# Mutations in an antibody Fv against a UPF0033 domain-containing protein

Target, a UPF0033 domain-containing protein: MTHHLQVLGYVCPFPVVEAEKAMANLAPGDELVIDFDCTQATESLPRWAMQHGYRVTAFEQTGDAQWRIRIQKAS

Starting Fv, numbered sequentially along each chain: VH: QVQLVQSGAEVKKPGASVKVSCKAFGYTFTYYVIHWVRQAPGQGLEWVGWIDPEDDKTRYAQKFQGRVTMTRDTSISTAYMELSRLRSDDTAVYYCARLRFPFGYRFDSWGQGTMVTVSS VL: DIQMTQSPSSVSASVGDRVTIACQASQYIDSFLNWYQQRPGKAPQLLIYKASTLQSGVPSRFSGSGSGTDFTLTINSLQPEDFATYYCQQNDNYPWTFGGGTKLEIK

Co-folded model of the target and the binder:
């Protein structure tokens, strides 16, 4: 199941805070897709995923200072 | 040019502790996570755990929990792994490795290894 | 824990040969598998990550394939510097685990 999290306009560190809340409600194998525009989150989201053992399945720039990351809870 | 330089070989008796260092060169130490991997003589590779130098968080493989401690000193770009209550099956080369992420977790740079020999 | 099984444990080959090395995971790991090369007395070096992505600077004669549980490393046109031990490694779930290795020897 894919869950979408829109955090465009959120200042750091709030994209990670919201990602943590959203991931807590997901089942193993579920995917979280995050749209964000805080530059520090390009480092902090992947680092948070690595620490928790989540998979990063995609990471792309989607606009001027705008990114999308896909993070999957391990099966 | 990224380089990880480890401390020299150690010979220990059973029951002792060993602390191996891993000094980072050529990159910003706190930007990457350091993993530790060991290799017994003539054997394969075994993951021990990681330390994140940015926030001092760690994760250890369950078999080492309670015996391993990973630390770092950011002022000298150095990670440490300490293994206590040593036994003969801890004899191995211990490697530090830099984790590359996010897209495809991988060890893109390795230290030269530190031989730790545990003999009675 | 995810167990990684490599085969064969060793292989003898000549320069110019094509060699394939298999790696099997004890459960589904998607494509979260890496290949490392270790020359005698040296640290491992990354060859391939995410099952099929060639690390920068690695010769194109190396390739990886597979997903799920079954993976292969292929070396086309073997060179003298390729005689080493090769390890697969999963990073789908902690603890991260390695295969037992495949030693590639000169015939």
């Amino acid at each position: 199941m894919t869950h979408h999290l829109q955090v465009l306009g959120y200042v750091c560190p709030f994209p990670v805070v919201e990602a943590e809340k959203a991931m807590a409600n997901l089942a193993p194998g579920d995917e979280l897709v995050i749209d964000f525009d805080c530059t520090q989150a390009t480092e902090s989201l992947p680092r948070w995923a690595m620490q928790h053992g989540y998979r990063v399945t995609a990471f792309e720039q989607t606009g001027d200072a705008q990114w999308r990351i896909r993070i999957q809870k391990a099966s | 040019q990224v380089q990880l330089v480890q401390s020299g070989a150690e010979v220990k008796k059973p029951g002792a502790s060993v602390k191996v260092s891993c000094k980072a060169f050529g990159y910003t130490f706190t930007y990457y996570v350091i993993h530790w991997v060991r290799q017994a003589p003539g054997q394969g590779l075994e993951w021990v755990g990681w330390i994140d130098p940015e926030d001092d968080k760690t994760r250890y493989a369950q078999k080492f929990q309670g015996r391993v401690t990973m630390t770092r000193d950011t002022s000298i770009s150095t990670a440490y792994m300490e293994l206590s209550r040593l036994r003969s099956d801890d004899t191995a080369v211990y490697y530090c490795a830099r984790l590359r992420f996010p897209f495809g977790y991988r060890f893109d740079s390795w230290g030269q290894g530190t031989m730790v020999t545990v003999s009675s | 824990d995810i167990q990684m099984t490599q085969s064969p444990s060793s292989v003898s080959a000549s320069v110019g040969d094509r060699v394939t090395i298999a790696c099997q995971a004890s459960q589904y790991i998607d494509s979260f598998l890496n290949w490392y090369q270790q020359r005698p007395g040296k640290a491992p070096q990354l060859l391939i990550y995410k099952a099929s992505t060639l690390q920068s600077g690695v010769p194109s004669r190396f390739s990886g394939s597979g997903s799920g549980t079954d993976f292969t490393l292929t070396i086309n046109s073997l060179q003298p510097e390729d005689f080493a031990t090769y390890y697969c490694q999963q990073n789908d779930n902690y603890p991260w685990t390695f295969g037992g290795g495949t030693k590639l020897e000169i015939k």

All structures and binding outcomes described here are computed predictions, not measurements.

## Trial 1: heavy-chain Glu54Gln

Heavy-chain Glu54Gln, in CDR-H2, leaves predicted binding essentially unchanged. The glutamate forms a salt bridge with target Arg47, whereas glutamine hydrogen-bonds to that arginine and packs against it. A neutral polar partner apparently compensates for the lost charge pair. The starting design is retained.

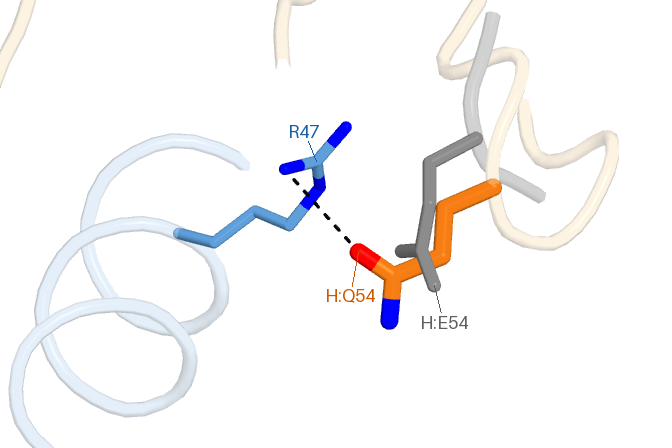
Heavy-chain Glu54Gln beside target Arg47, with the old side chain gray, the new one orange and target residues blue. Throughout, dashed lines are the polar contacts of just the one model drawn; only those that persist from model to model count as bonds in the text.

## Trial 2: heavy-chain Phe101Asp and light-chain Phe32Leu

Heavy-chain Phe101Asp (CDR-H3) with light-chain Phe32Leu (CDR-L1) gives a large predicted loss and is discarded. Originally, the heavy-chain ring rests on target Pro46 and Arg47, and the light-chain ring on target Arg55. The variant cannot be placed reliably. Losing these aromatic surfaces may be responsible, but the mutations cannot be judged separately.

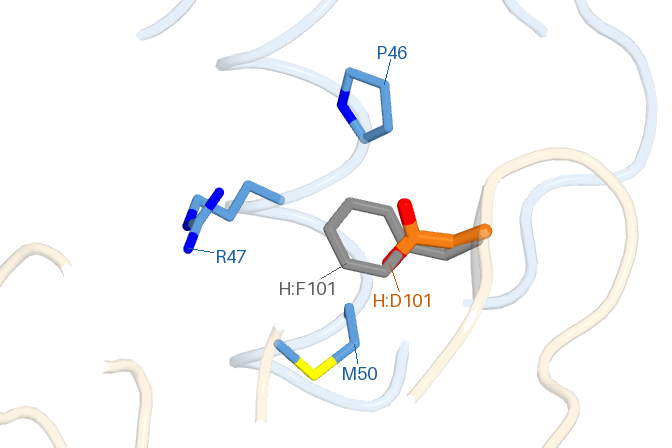
Heavy-chain Phe101Asp, overlaid on the earlier pose, with target Pro46, Arg47 and Met50.

## Trial 3: heavy-chain Val33Thr

With heavy-chain Val33Thr, in CDR-H1, the Fv is about as likely to bind, by the model. Both side chains pack against target Met50, probably because their shapes are similar. Added packing by light-chain Phe32 on target Thr57, and by light-chain Asp92 on target Arg55, brings no clear advantage. Valine stays.

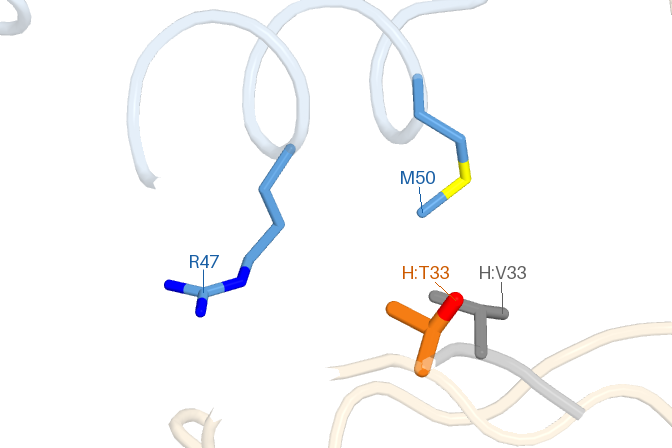
Heavy-chain Val33Thr with target Arg47 and Met50.

## Trial 4: heavy-chain Pro102Ile

Heavy-chain Pro102Ile, in CDR-H3, is predicted to stabilize the complex, making this the best design so far. Proline contacts target Pro46, Val56 and Phe59; isoleucine keeps Phe59 and otherwise turns to the helical residues Thr42 and Glu43.

Target Glu43 also gains a salt bridge with heavy-chain Arg100 and packing from heavy-chain Phe101, while heavy-chain Arg59 and Tyr105 lose hydrogen bonds to the backbone of target Gln51 and Tyr54, respectively. Removing proline's backbone constraint may let the loop settle against the helix.

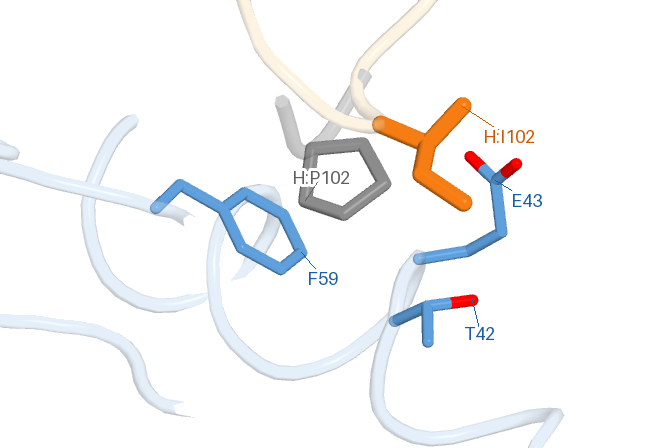
Heavy-chain Pro102Ile with target Thr42, Glu43 and Phe59, the old binder overlaid on the new pose.

## Trial 5: heavy-chain Tyr32Asn and Lys57His

Combining heavy-chain Tyr32Asn (CDR-H1) and Lys57His (CDR-H2) sharply reduces predicted binding, and neither is kept. Before and after, position 32 only grazes target Glu43 and Arg47, as position 57 does target Gln51, so local contacts do not explain the result. Elsewhere, despite some new CDR-H3 contacts, heavy-chain Tyr105 and light-chain Tyr94 lose hydrogen bonds to the backbone of target Met50, suggesting an indirect effect.

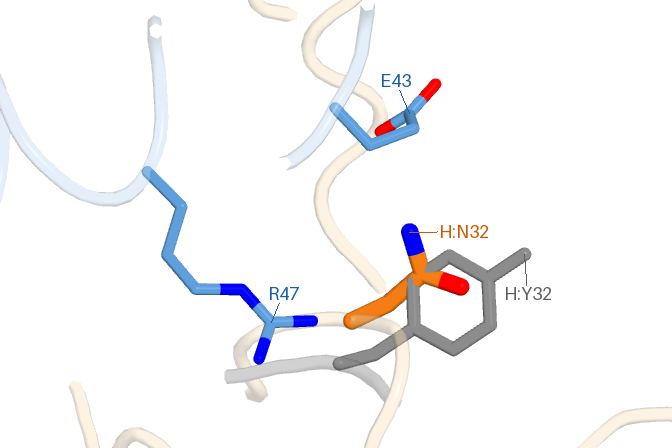
Heavy-chain Tyr32Asn with target Glu43 and Arg47.

## Trial 6: heavy-chain Glu54Trp and Phe103Ala

Heavy-chain Glu54Trp (CDR-H2) and Phe103Ala (CDR-H3) together are predicted to destabilize the complex severely and are dropped. In the best design so far, the glutamate makes only marginal contact with target Arg47, while the phenylalanine lies against target Phe59, Glu60 and Trp67. No dependable pose emerges. Alanine probably cannot cover that strand surface, although the bulky tryptophan could also interfere.

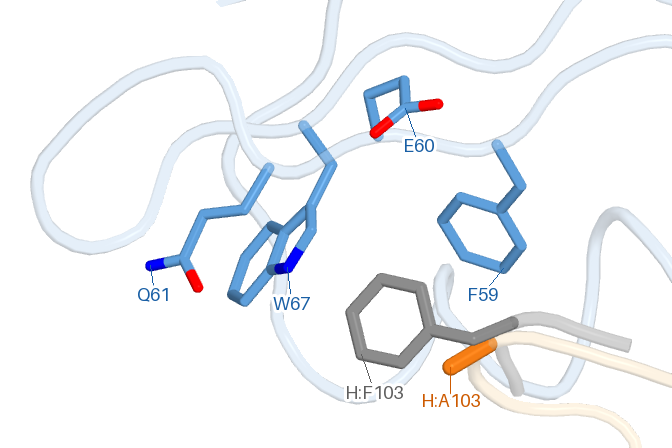
Heavy-chain Phe103Ala with target Phe59, Glu60, Gln61 and Trp67.

## Trial 7: heavy-chain Phe101Asn and light-chain Tyr94Phe

Heavy-chain Phe101Asn (CDR-H3) with light-chain Tyr94Phe (CDR-L3) yields a predicted gain, and both are carried forward. Asparagine keeps the former ring's packing on target Glu43 and Pro46, gives up Arg47, and adds hydrogen bonds to Glu43's side chain and backbone. The backbone of heavy-chain Ile102 now bonds to that glutamate too.

Light-chain position 94 trades a hydrogen bond to target Met50's backbone and contact with Gly53 for packing on Met50. Either mutation could account for the gain, but heavy-chain position 101 evidently need not be aromatic. The aspartate of trial 2 may instead have suffered from its negative charge near target Glu43.

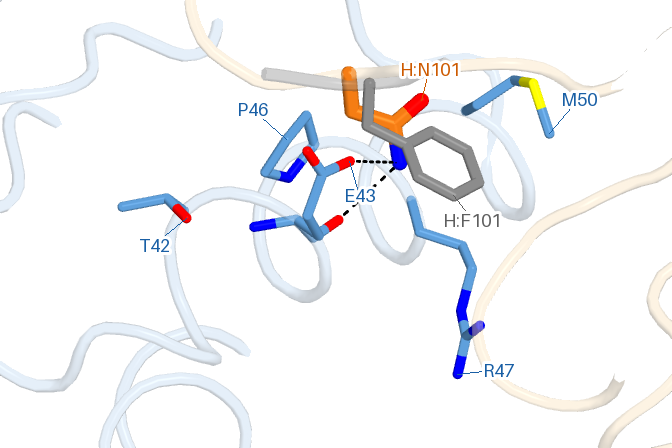
Heavy-chain Phe101Asn with target Thr42, Glu43, Pro46, Arg47 and Met50.

## Trial 8: heavy-chain Tyr105Gly

Heavy-chain Tyr105Gly, in CDR-H3, makes the Fv less likely to bind, by the model. Tyrosine hydrogen-bonds to the backbone of target Pro46 and packs against Pro46, Met50 and Val56; glycine makes no persistent contact. Heavy-chain Thr30 also loses its hydrogen bond to target Arg47, and heavy-chain Asn101 and Ile102 lose some contact with target Glu43. The tyrosine, which may also brace its loop, is retained.

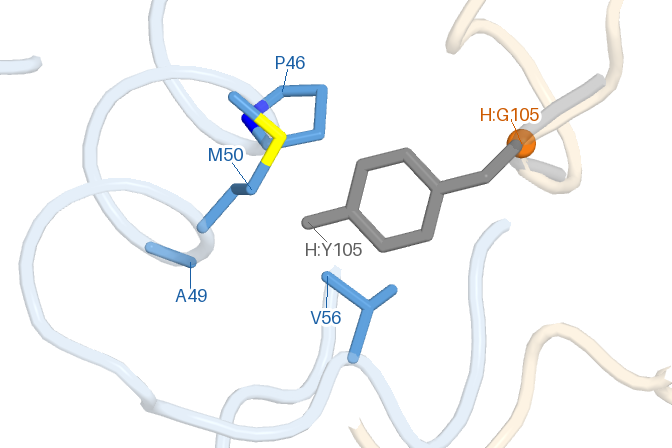
Heavy-chain Tyr105Gly with target Pro46, Ala49, Met50 and Val56.

## Trial 9: heavy-chain Trp50Tyr and Asp55Gln

With heavy-chain Trp50Tyr and Asp55Gln, both in CDR-H2, predicted binding is improved, and the variant becomes the best design so far. Tryptophan touches target Met50 and Gln51, the smaller tyrosine only Met50. Glutamine merely brushes target Gln51, to which the aspartate was hydrogen-bonded.

Elsewhere, heavy-chain Arg59 recovers its bond to target Gln51's backbone, heavy-chain Tyr31 meets target Gln40, and light-chain Phe32 meets target Arg55, while some contacts with target Glu43 and Met50 disappear. The benefit may come from this wider readjustment and cannot be assigned to either mutation.

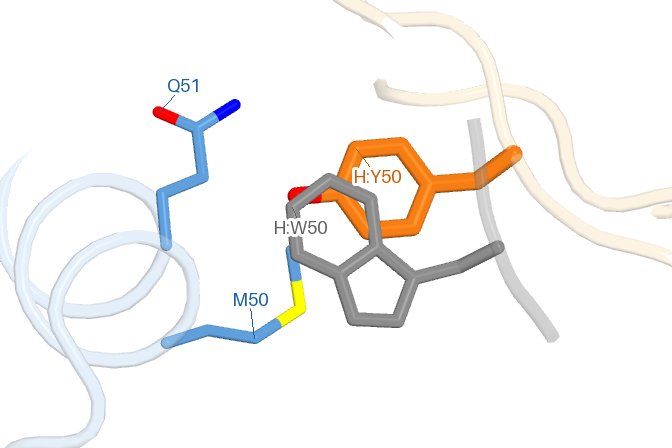
Heavy-chain Trp50Tyr with target Met50 and Gln51.

## Trial 10: heavy-chain Leu99Arg and light-chain Phe32Tyr

Heavy-chain Leu99Arg (CDR-H3) plus light-chain Phe32Tyr (CDR-L1) greatly reduces predicted binding and is rejected. Beforehand, the leucine sits against target Met50 and the phenylalanine against target Arg55 and Val56; afterward, the pose is uncertain. Burying a charge beside methionine is a plausible cause, though the added hydroxyl may contribute.

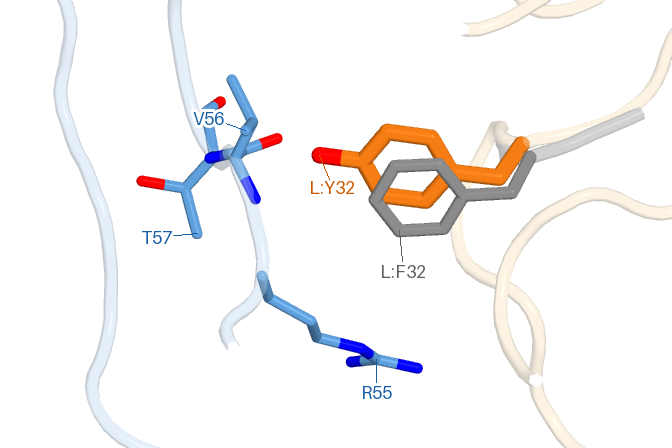
Light-chain Phe32Tyr, overlaid on the earlier pose, with target Arg55, Val56 and Thr57.

## Trial 11: heavy-chain Tyr50Ile and Ile102Val

Pairing heavy-chain Tyr50Ile (CDR-H2) with Ile102Val (CDR-H3) produces a steep predicted loss, so neither is adopted. The tyrosine had covered target Met50, and the isoleucine target Thr42 and Phe59. The variant's contacts cannot be established, but the smaller replacements may leave gaps at either nonpolar patch.

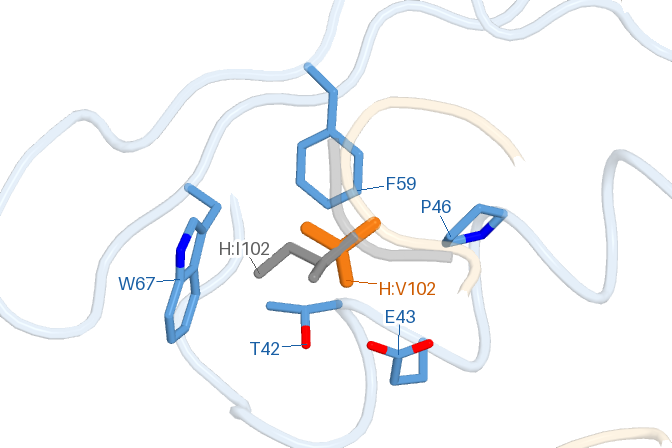
Heavy-chain Ile102Val, overlaid on the earlier pose, with target Thr42, Glu43, Pro46, Phe59 and Trp67.

## Trial 12: heavy-chain Tyr32Trp and Lys57Gly

Heavy-chain Tyr32Trp (CDR-H1) and Lys57Gly (CDR-H2) leave the Fv far less likely to bind, by the model, and are set aside. The tyrosine packs against target Glu43, and the lysine skims target Gln51. Neither replacement holds a steady contact, and the Fv shifts on the target. The larger ring or glycine's flexibility may disturb the loops.

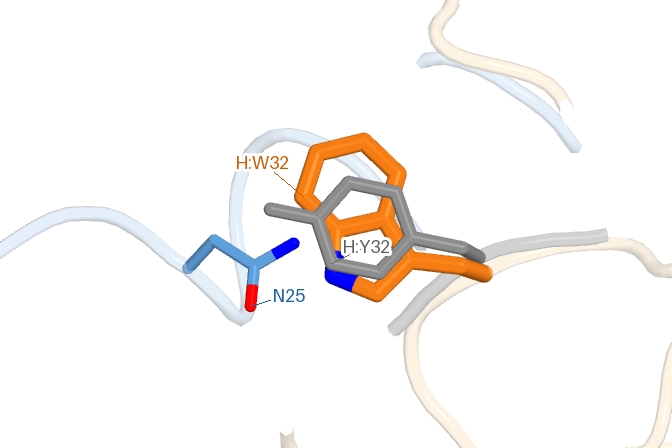
Heavy-chain Tyr32Trp with target Asn25, the old binder overlaid on the new pose.

## Trial 13: heavy-chain Phe103Tyr

Heavy-chain Phe103Tyr, in CDR-H3, is predicted to be roughly neutral. Both rings lie against target Phe59, Glu60 and Trp67, and tyrosine adds a hydrogen bond to Trp67. That bond may only repay the cost of removing water from the hydroxyl. Phenylalanine stays.

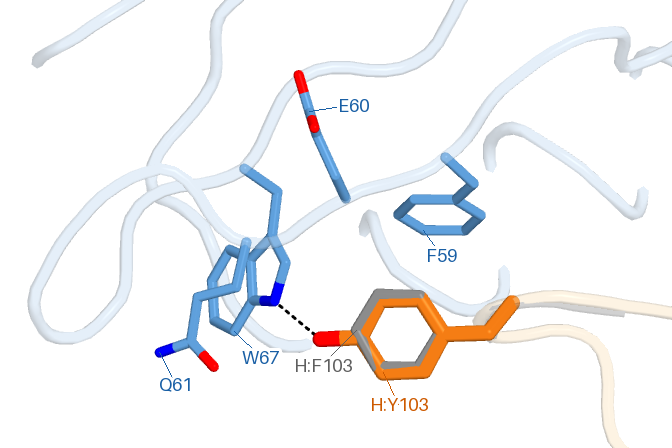
Heavy-chain Phe103Tyr with target Phe59, Glu60, Gln61 and Trp67.

## Trial 14: heavy-chain Asp52Val and light-chain Phe94Met

Heavy-chain Asp52Val (CDR-H2) with light-chain Phe94Met (CDR-L3) is predicted to destabilize the complex strongly and is not kept. Valine's side chain cannot reproduce the aspartate's hydrogen bond to target Gln51, and flexible methionine may cover target Met50 less well than the ring. Without a trustworthy pose, both explanations remain tentative.

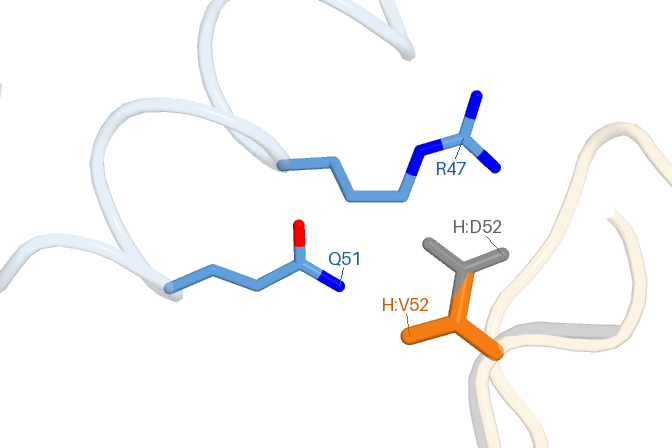
Heavy-chain Asp52Val, overlaid on the earlier pose, with target Arg47 and Gln51.

## Trial 15: light-chain Trp96Arg

Light-chain Trp96Arg, in CDR-L3, causes a large predicted loss, so tryptophan is retained. Its indole packs against target Met50, whereas the arginine variant has no well-defined placement. As in trial 10, a charged side chain seems poorly suited to this nonpolar contact, and here the mutation is tested alone.

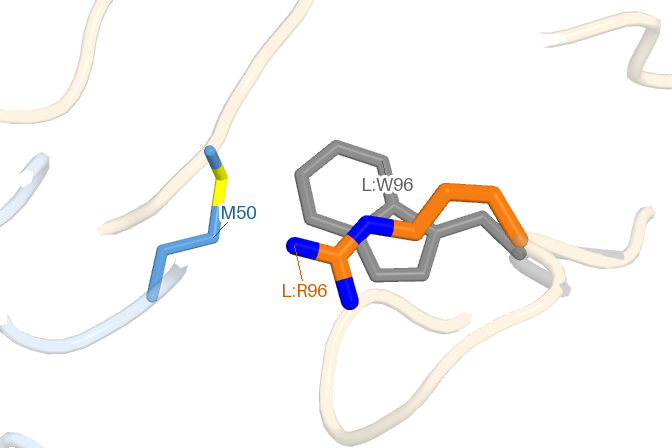
Light-chain Trp96Arg, overlaid on the earlier pose, with target Met50.

## Final design

The best design overall comes from trial 9 and carries heavy-chain Trp50Tyr, Asp55Gln, Phe101Asn and Pro102Ile with light-chain Tyr94Phe. Its interface is confidently modelled, and predicted binding is greatly improved over the start.

Final sequence: VH: QVQLVQSGAEVKKPGASVKVSCKAFGYTFTYYVIHWVRQAPGQGLEWVGYIDPEQDKTRYAQKFQGRVTMTRDTSISTAYMELSRLRSDDTAVYYCARLRNIFGYRFDSWGQGTMVTVSS VL: DIQMTQSPSSVSASVGDRVTIACQASQYIDSFLNWYQQRPGKAPQLLIYKASTLQSGVPSRFSGSGSGTDFTLTINSLQPEDFATYYCQQNDNFPWTFGGGTKLEIK

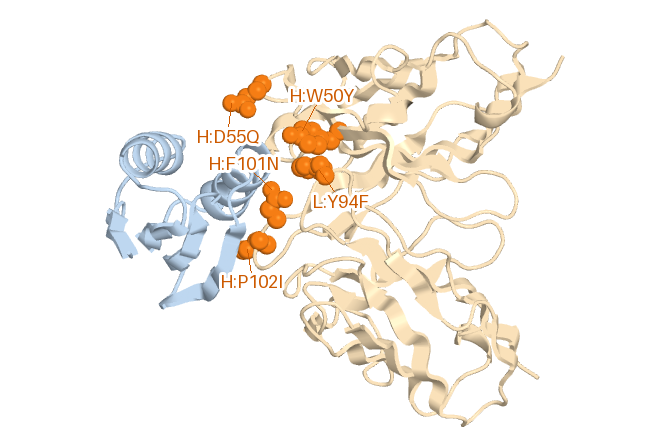
The final complex, with the target pale blue, the binder pale orange and side chains that differ from the start as orange spheres.

## What the predictions favor

Around target Met50, the predictions favor nonpolar and aromatic side chains: heavy-chain Tyr50, Leu99 and Tyr105, and light-chain Phe94 and Trp96. Single mutations support Tyr105 and Trp96 most directly.

At target Glu43, they favor a salt bridge from heavy-chain Arg100 and neutral hydrogen bonding from heavy-chain Asn101. Heavy-chain position 102 does better with isoleucine than proline, spanning target Thr42 and Phe59, while heavy-chain position 103 accepts phenylalanine or tyrosine against the strands.

Polar contacts complete the modelled interface. Target Arg47 meets the CDR-H1 backbone and heavy-chain Glu54, where glutamine was tolerated in the starting design. Target Gln51 pairs with heavy-chain Asp52 and Arg59, and target Arg55 with light-chain Asp92, alongside the ring of light-chain Phe32.

The predictions argue against arginine at the nonpolar contacts with target Met50 and against removing the ring of heavy-chain Tyr105. Paired mutations also suggest, less conclusively, avoiding an acid at heavy-chain position 101, smaller side chains at 102 or 103, a nonpolar residue at 52, and joint replacement of heavy-chain Tyr32 and Lys57.